# Fitting an antibody to a Streptomyces DUF3039 protein

How does an antibody grip a surface where acidic side chains and exposed backbone lie beside aromatic rings and a proline? Polar groups need partners to replace the water they lose, while nonpolar ones need a close fit. That is the problem posed by our target, a DUF3039 domain-containing protein from Streptomyces.

Here is the target: MERQQILDLYEWSPGVCFRHPDRGAVSTIVVKTLHPRGDGRHEIRACEDCVIAMEDIRREDAARRGSEYEPGHVGECEE

And here is our starting antibody Fv: VH: EVQLQQSGPELVKPGASVKISCKASGYTFTRFAINWVKQSHGKNLEWIGLIDADDGETRYNQKFKGKATLTVDKSSRTAYMELLSLTSEDSAVYYCARSNREEPHFSVWGAGTTVTVSS VL: DIQMTQTTSSLSASLGDRVTISCRASQDIENKLHWYQQKPDGTVNLLIFYASFLKSGVPSRFSGSGSGTDYSLTISNLEQEDIATYFCQQSESLPPTFGGGTKLEIK

Predicted complex (target, then binder):
């Protein structure tokens, strides 16, 4: 599956990637929402490179389990 | 491949109604909203409204309340817009477009559906 | 409603030129400004979102800048495929609104 085809599965907005904070504000998606003590929402965001890496892991996990890989679900299990 | 496929052109008489469709493919339909945009005279773009593809919640531009009705069928991954009581002012190209549920910037557009209202 | 103004309705440039298309909002839109390209066949593509972020797959000769009420789209090294009408759109408040468009022609 090509990079662009995967990236088109998501809606992007500016943010700081949790794994690459030195890159500053880049195109990101929310991959986890936290509700820490003291109230408030805290979003964990991933850049394009990290989303591609997460999809690669999901594809490899599906292959190991003999299950069908369905791209486009990064961030869903933790919502 | 992510696509929004719109129904074909419509030629209708004043006073009638029309329902146009927007079929999504290649992505998880229920993660997004479908927006509708009117383009008059090949120029002016006006947002009509949006529908959340998961729960069917709608938001309308006040100018189009009473004119447009948005619905969605999750099983067929299709959004619909019905335009009522058509006049010549409704002659336009109508686009569907995918957005985030929260803030509308439109990452994927359909090819448009031309509606022509003629007496 | 927030009015979006593109004062230049059409412009003509040569292949290889750099052009800048302007867009002004009637109030501060906090960089929630997006740019679209509409090809002559009606195909609409998102180019830039949130004033300056390039959509993946869009050529890097497109760039966006601005803040507050004043925004611009710059196209460097114009190519034949850049013949289109360019629209800005704000998402700060509902309804989202579009500028009137700037038609770009290549000499």
């Amino acid at each position: 599956m090509e990079r662009q085809q995967i990236l088109d599965l998501y809606e992007w907005s500016p943010g700081v990637c949790f794994r690459h904070p030195d890159r500053g504000a880049v195109s990101t998606i929310v991959v986890k929402t936290l509700h820490p003590r003291g109230d408030g929402r805290h979003e964990i965001r991933a850049c394009e490179d990290c989303v591609i890496a997460m999809e690669d892991i999901r594809r490899e996990d599906a292959a190991r389990r003999g299950s069908e890989y369905e791209p486009g679900h990064v961030g869903e299990c933790e919502e | 491949e992510v696509q929004l496929q719109q129904s074909g052109p419509e030629l209708v008489k004043p006073g009638a109604s029309v329902k146009i469709s927007c079929k999504a493919s290649g992505y998880t339909f229920t993660r997004f909203a479908i927006n509708w945009v009117k383009q008059s005279h090949g120029k002016n773009l006006e947002w009509i409204g949006l529908i959340d593809a998961d729960d069917g919640e709608t938001r309308y531009n006040q100018k189009f309340k009473g004119k447009a009705t948005l619905t969605v069928d999750k099983s067929s991954r299709t959004a619909y817009m019905e335009l009522l009581s058509l006049t010549s002012e409704d002659s336009a190209v109508y686009y569907c477009a995918r957005s985030n549920r929260e803030e509308p910037h439109f990452s994927v557009w359909g090819a448009g559906t031309t509606v022509t209202v003629s007496s | 409603d927030i009015q979006m103004t593109q004062t230049t309705s059409s412009l003509s440039a040569s292949l290889g030129d750099r052009v800048t298309i302007s867009c002004r909002a009637s109030q501060d839109i906090e960089n929630k400004l997006h740019w679209y390209q509409q090809k002559p066949d009606g195909t609409v593509n998102l180019l830039i979102f949130y004033a300056s972020f390039l959509k993946s797959g869009v050529p890097s000769r497109f760039s966006g800048s601005g803040s507050g009420t004043d925004y611009s789209l710059t196209i460097s090294n114009l190519e034949q495929e850049d013949i289109a009408t360019y629209f800005c759109q704000q998402s700060e408040s509902l309804p989202p609104t579009f500028g009137g468009g700037t038609k770009l022609e290549i000499k």

Every structure and binding effect we discuss is predicted by computation, and none is measured in a laboratory. Numbering is sequential along each chain, and antibody residues are labelled heavy or light.

At the outset, the heavy chain meets target D8, Y10, E11 and W12 and reaches G72 and E76. The light chain covers target W12 through P14, A25 and V26, and hydrogen-bonds to Q4. We compare each mutant with the baseline, the best design so far.

## Heavy R98→V and S99→H

We begin in CDR-H3. Heavy R98 forms a salt bridge with target E11 and hydrogen-bonds to the backbone of target D8 and Y10, while heavy S99 only grazes E11. With valine and histidine in their places, the mutant is a far poorer predicted binder. No reliable pose emerges, plausibly because valine cannot make arginine's polar bonds, though the histidine may also contribute.

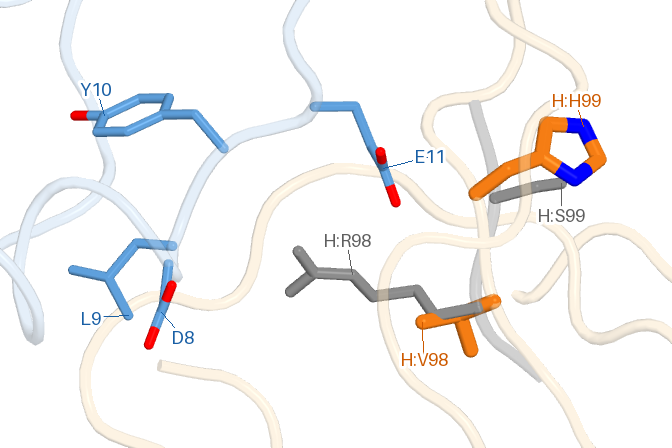
Heavy R98→V and S99→H are laid onto the earlier pose, with old side chains gray, new ones orange, and target D8 through E11 blue. Only one of the repeated predictions is pictured each time, with dashes for its possible hydrogen bonds; the text follows the consensus of the predictions, so the two can differ.

## Heavy Y27→G and S99→I

Heavy Y27, in CDR-H1, brushes target L9 and becomes glycine, while heavy S99, at the edge of target E11, becomes isoleucine. This mutant is expected to be a much weaker binder and cannot be placed with confidence. Such slight contacts do not explain the loss; altered loop shape might.

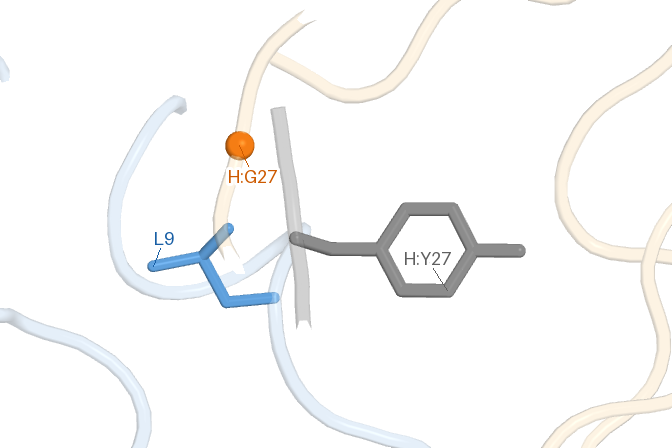
Heavy Y27→G is shown beside target L9.

## Heavy R31→K, N100→L and P104→I

In CDR-H1, heavy R31 rests against target Y10, hydrogen-bonds to the G72 backbone and pairs with E76. In CDR-H3, heavy N100 lies against target E11, and heavy P104 has no lasting contact. Substituting lysine, leucine and isoleucine, respectively, gives a better predicted binder, and all three enter the baseline.

Heavy K31 keeps the bonds to target G72 and E76 but leaves Y10. Heavy L100 still meets target E11, and heavy I104 finds no steady partner. Leucine may fit the glutamate's nonpolar stem better, but we cannot single out one substitution.

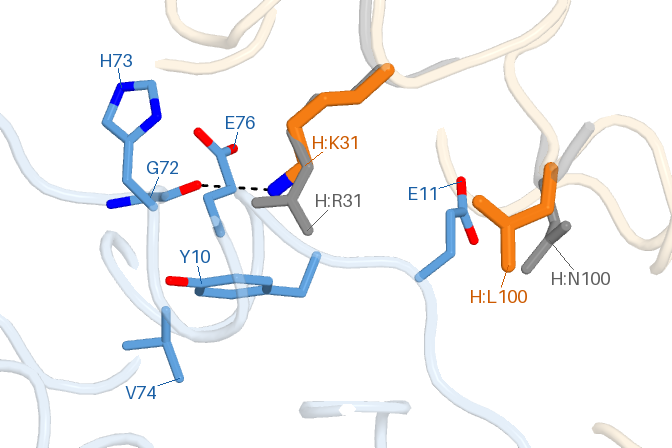
Heavy R31→K and N100→L appear with target Y10, E11, G72 and E76.

## Heavy Y27→R with light F49→Q and Y50→R

Light F49, a framework residue, lies across target W12, S13 and P14, and light Y50 in CDR-L2 shares the last two. They become glutamine and arginine, while heavy Y27, near target L9, also becomes arginine. The result is a far poorer predicted binder, without a dependable pose. Flexible polar side chains probably replace broad rings badly here.

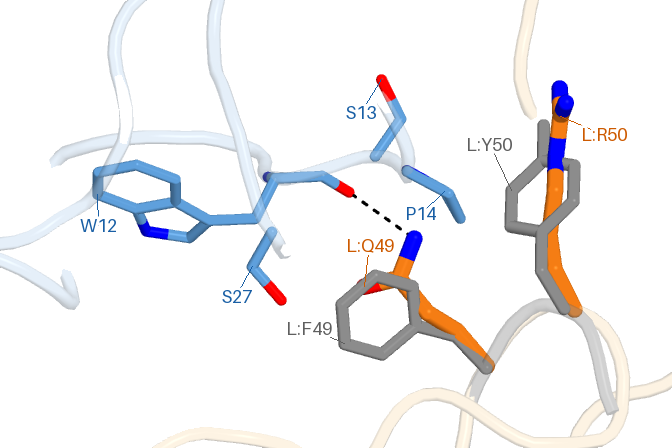
Light F49→Q and Y50→R are shown with target W12, S13, P14 and S27.

## Heavy F32→M and R98→E with light S56→R

Methionine replaces heavy F32, which presses against target Y10 and E11 from CDR-H1. Glutamate replaces heavy R98, the partner of target E11, and arginine replaces light S56, which hydrogen-bonds to target Q4. We expect a much weaker binder, and its placement is uncertain. Repulsion between the new glutamate and the target's acids is one likely cause.

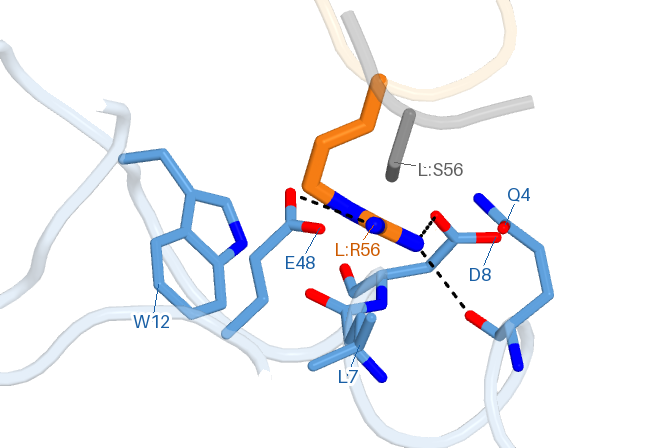
Light S56→R appears among target Q4, L7, D8, W12 and E48.

## Heavy R98→N and S99→L

Now heavy R98, bonded to target E11 and the nearby backbone, becomes asparagine, and heavy S99, skimming E11, becomes leucine. This is a far poorer predicted binder, with no trustworthy pose. Asparagine can donate hydrogen bonds, but it is uncharged and perhaps too short for this job.

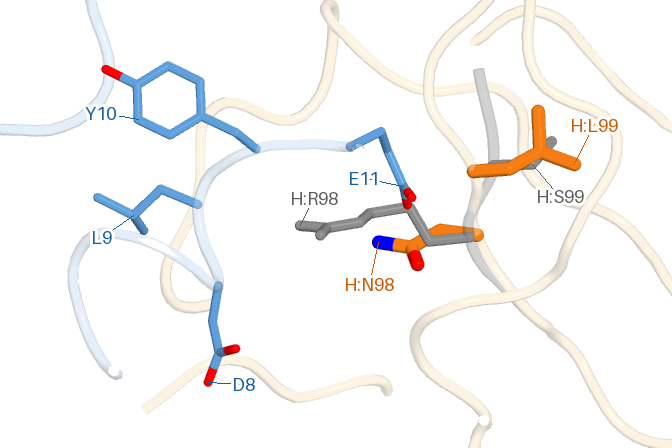
Heavy R98→N and S99→L are overlaid on the earlier pose beside target D8 through E11.

## Heavy R98→L with light Y50→D

Leucine takes the place of heavy R98 opposite target E11, and aspartate that of light Y50 against target S13 and P14. The mutant is expected to be a much weaker binder. No convincing complex forms in the model, possibly because a positive charge is lost and a negative one added against an acidic target.

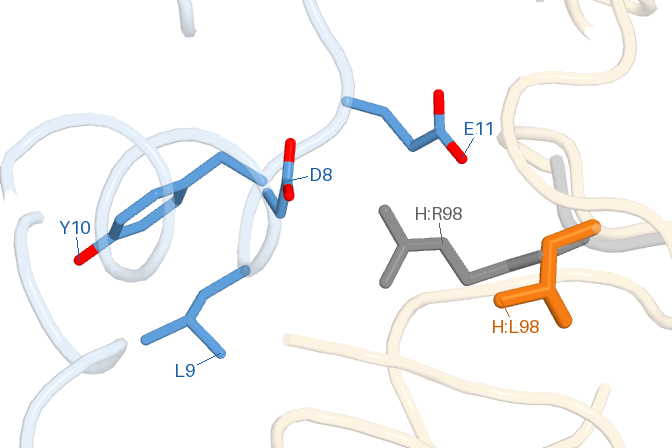
Heavy R98→L is laid onto the earlier pose near target D8 through E11.

## Heavy T28→Y and H105→Y

Heavy T28 in CDR-H1 touches target H73, and heavy H105 in CDR-H3 hydrogen-bonds to the target W12 backbone. Making both tyrosine yields a poorer predicted binder.

Heavy Y28 lies against target G72 and H73 and hydrogen-bonds to H73 and the P71 backbone. Heavy Y105 keeps the backbone bond and leans on target E11. However, heavy E103 and light Y50 lose contact with target S13, so the larger rings may shift the overall fit.

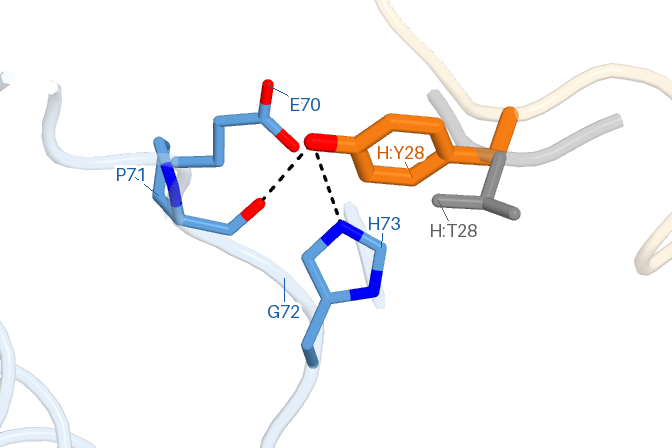
Heavy T28→Y is shown with target E70 through H73.

## Heavy R101→K and H105→K

Heavy R101 has no steady target contact, while heavy H105 bonds to the target W12 backbone. With lysine at both CDR-H3 positions, the mutant is expected to be a stronger binder and becomes the baseline.

Heavy K105 keeps the backbone bond and adds a salt bridge to target E11, while heavy K101 remains unengaged. The same contacts with target S13 vanish as with the tyrosines, so that loss is evidently tolerable. The added bridge is the likeliest benefit, although the two substitutions are not separated.

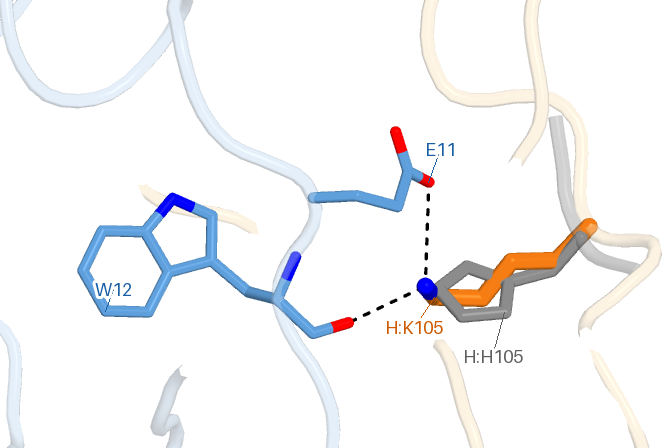
Heavy H105→K appears beside target E11 and W12.

## Heavy Y27→R with light F49→Y and Y50→F

Light F49, over target W12 through P14, gains a hydroxyl, and light Y50, on target P14, loses one. Heavy Y27, grazing target L9, becomes arginine. Together they make a poorer predicted binder.

Both rings keep their packing, light Y49 hydrogen-bonds to target S27, and heavy R27 forms a salt bridge with target E70. These added contacts leave the decline unexplained.

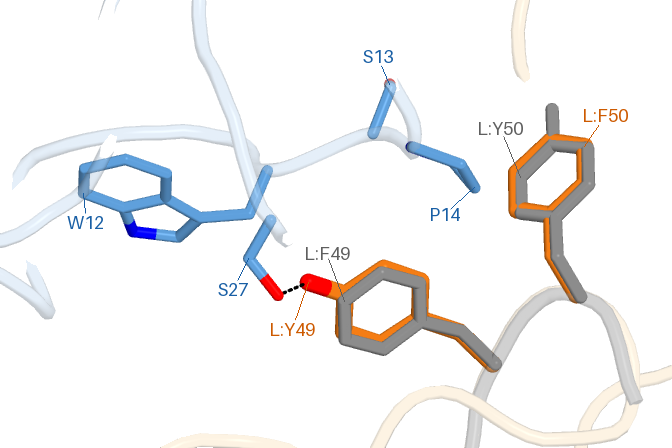
Light F49→Y and Y50→F are drawn with target W12, S13, P14 and S27.

## Heavy R98→E and E103→L

Heavy R98, now bonded to target E11 and the D8 backbone, becomes glutamate. Heavy E103, just reaching target W12 and S13, becomes leucine. A much weaker binder is expected.

The antibody adopts a different pose. Heavy E98 pairs with target R64 but sits near the like charge of E60, and heavy L103 meets target D56 and R59. The charge reversal probably disfavors the original site.

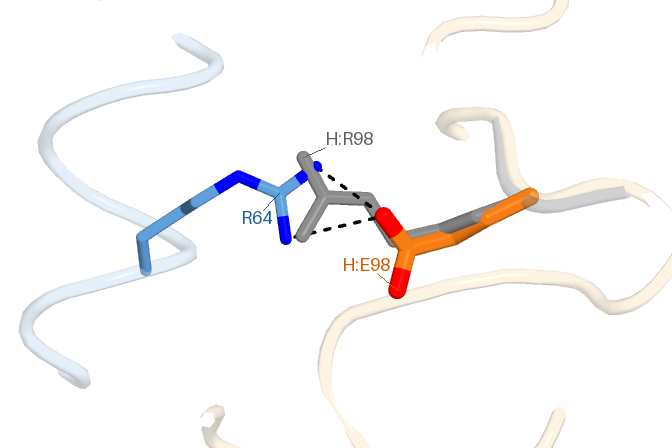
Heavy R98→E is shown near target R64, with the old binder laid onto the new pose.

## Heavy L100→F with light Y50→A

Heavy L100, against target E11, grows to phenylalanine, while light Y50, against target P14, shrinks to alanine. The mutant is a poorer predicted binder. Both positions keep their partners, so the difference may lie in fit: alanine offers proline less surface, or phenylalanine sits less comfortably than leucine.

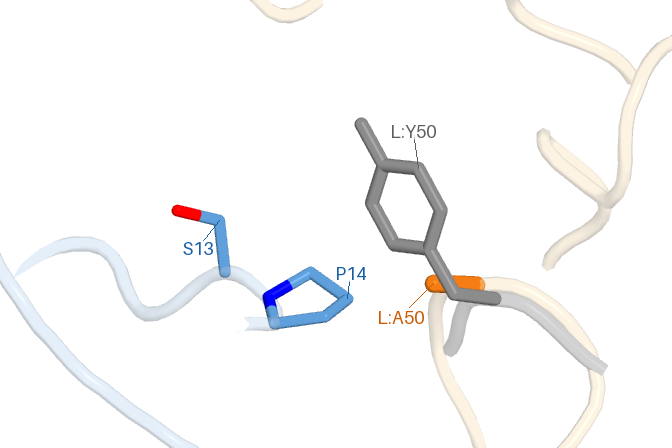
Light Y50→A appears with target S13 and P14.

## Heavy E103→Q and S107→R

In CDR-H3, heavy E103 skims target W12 and S13, and heavy S107 hydrogen-bonds to target E11. With glutamine and arginine there, predicted binding is about the same, and the baseline stays.

Heavy Q103 remains peripheral, while heavy R107 trades the bond to target E11 for packing and a salt bridge with D8. The gain and loss may cancel.

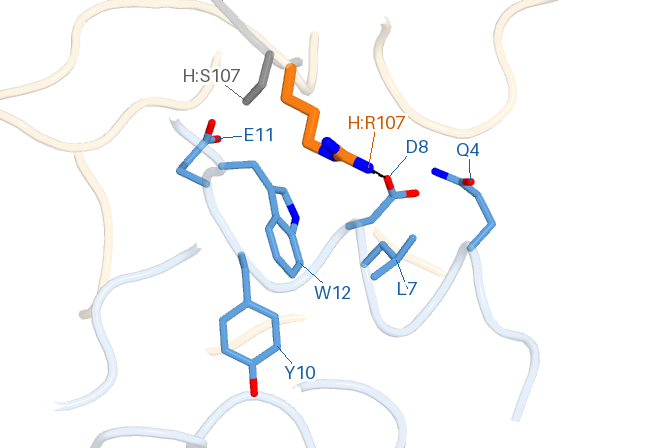
Heavy S107→R is shown among target residues including D8 and E11.

## Heavy R98→P with light S56→E

Proline replaces heavy R98 at target D8 and E11, and glutamate replaces light S56, the CDR-L2 partner of target Q4. We get a far poorer predicted binder whose pose is unresolved. Proline lacks arginine's hydrogen-bond donors and may distort the loop, and the extra acid could add repulsion.

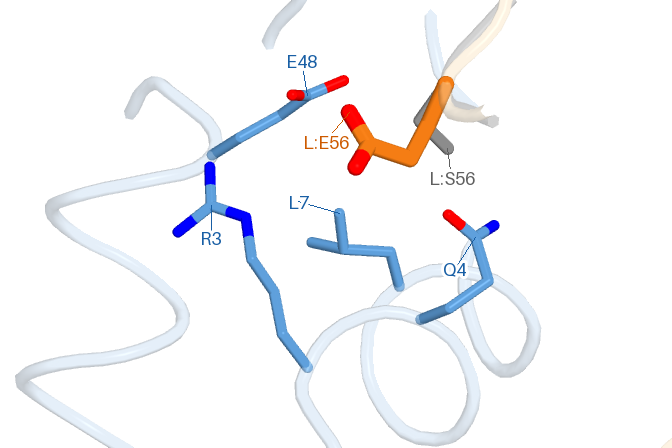
Light S56→E is overlaid on the earlier pose near target R3, Q4, L7 and E48.

## Heavy Y27→F, T28→I and K105→S

Heavy Y27 and T28 lightly touch target L9 and H73, respectively, while heavy K105 holds target E11 and the W12 backbone. With phenylalanine, isoleucine and serine, the mutant is expected to be a weaker binder.

Heavy F27 stays marginal and heavy I28 settles against target G72 and H73, but heavy S105 only brushes target E11. Losing lysine's bonds probably outweighs the gains, which include a salt bridge from heavy E103 to target R45.

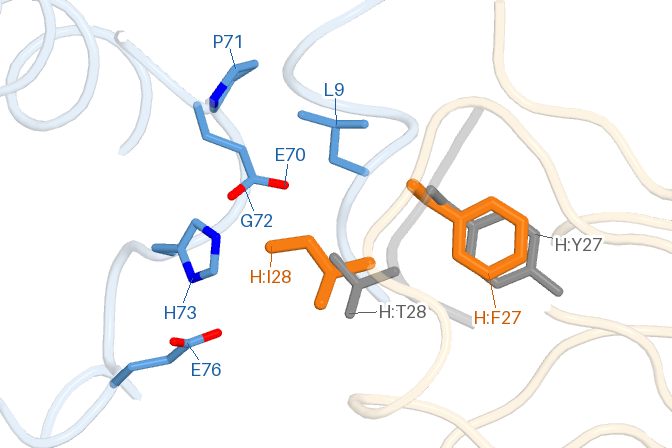
Heavy T28→I and Y27→F appear with target residues including L9, G72 and H73.

## The resulting design and what the target wants

The best design carries heavy R31→K, N100→L, R101→K, P104→I and H105→K. It is a far better predicted binder than the start, though its modelled interface is only moderately confident.

Here is its sequence: VH: EVQLQQSGPELVKPGASVKISCKASGYTFTKFAINWVKQSHGKNLEWIGLIDADDGETRYNQKFKGKATLTVDKSSRTAYMELLSLTSEDSAVYYCARSLKEEIKFSVWGAGTTVTVSS VL: DIQMTQTTSSLSASLGDRVTISCRASQDIENKLHWYQQKPDGTVNLLIFYASFLKSGVPSRFSGSGSGTDYSLTISNLEQEDIATYFCQQSESLPPTFGGGTKLEIK

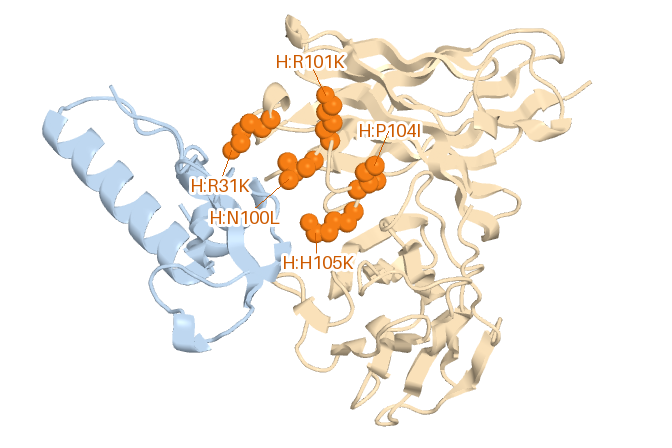
The whole final complex shows the target in pale blue, the antibody in pale orange and the substituted side chains as orange spheres.

So what does this target want? The predictions favor long, positive side chains that pair with target E11 and also reach the neighboring backbone: arginine at heavy 98 and lysine at heavy 105. Around that same glutamate, heavy F32 and L100 provide nonpolar packing and heavy S107 a hydrogen bond.

They also favor aromatic rings at light 49, 50 and 53 around target P14. At the edges, heavy K31 bonds to the target G72 backbone, light S56 bonds to target Q4, and heavy V2 rests on target D8.

The predictions argue against replacing heavy R98, since every mutant that does so fares far worse, although each carries other substitutions too. With the same caveat, they discourage enlarging heavy S99, replacing heavy Y27 and altering the rings at light 49 and 50. Extra contacts at the rim do not by themselves make a better predicted binder.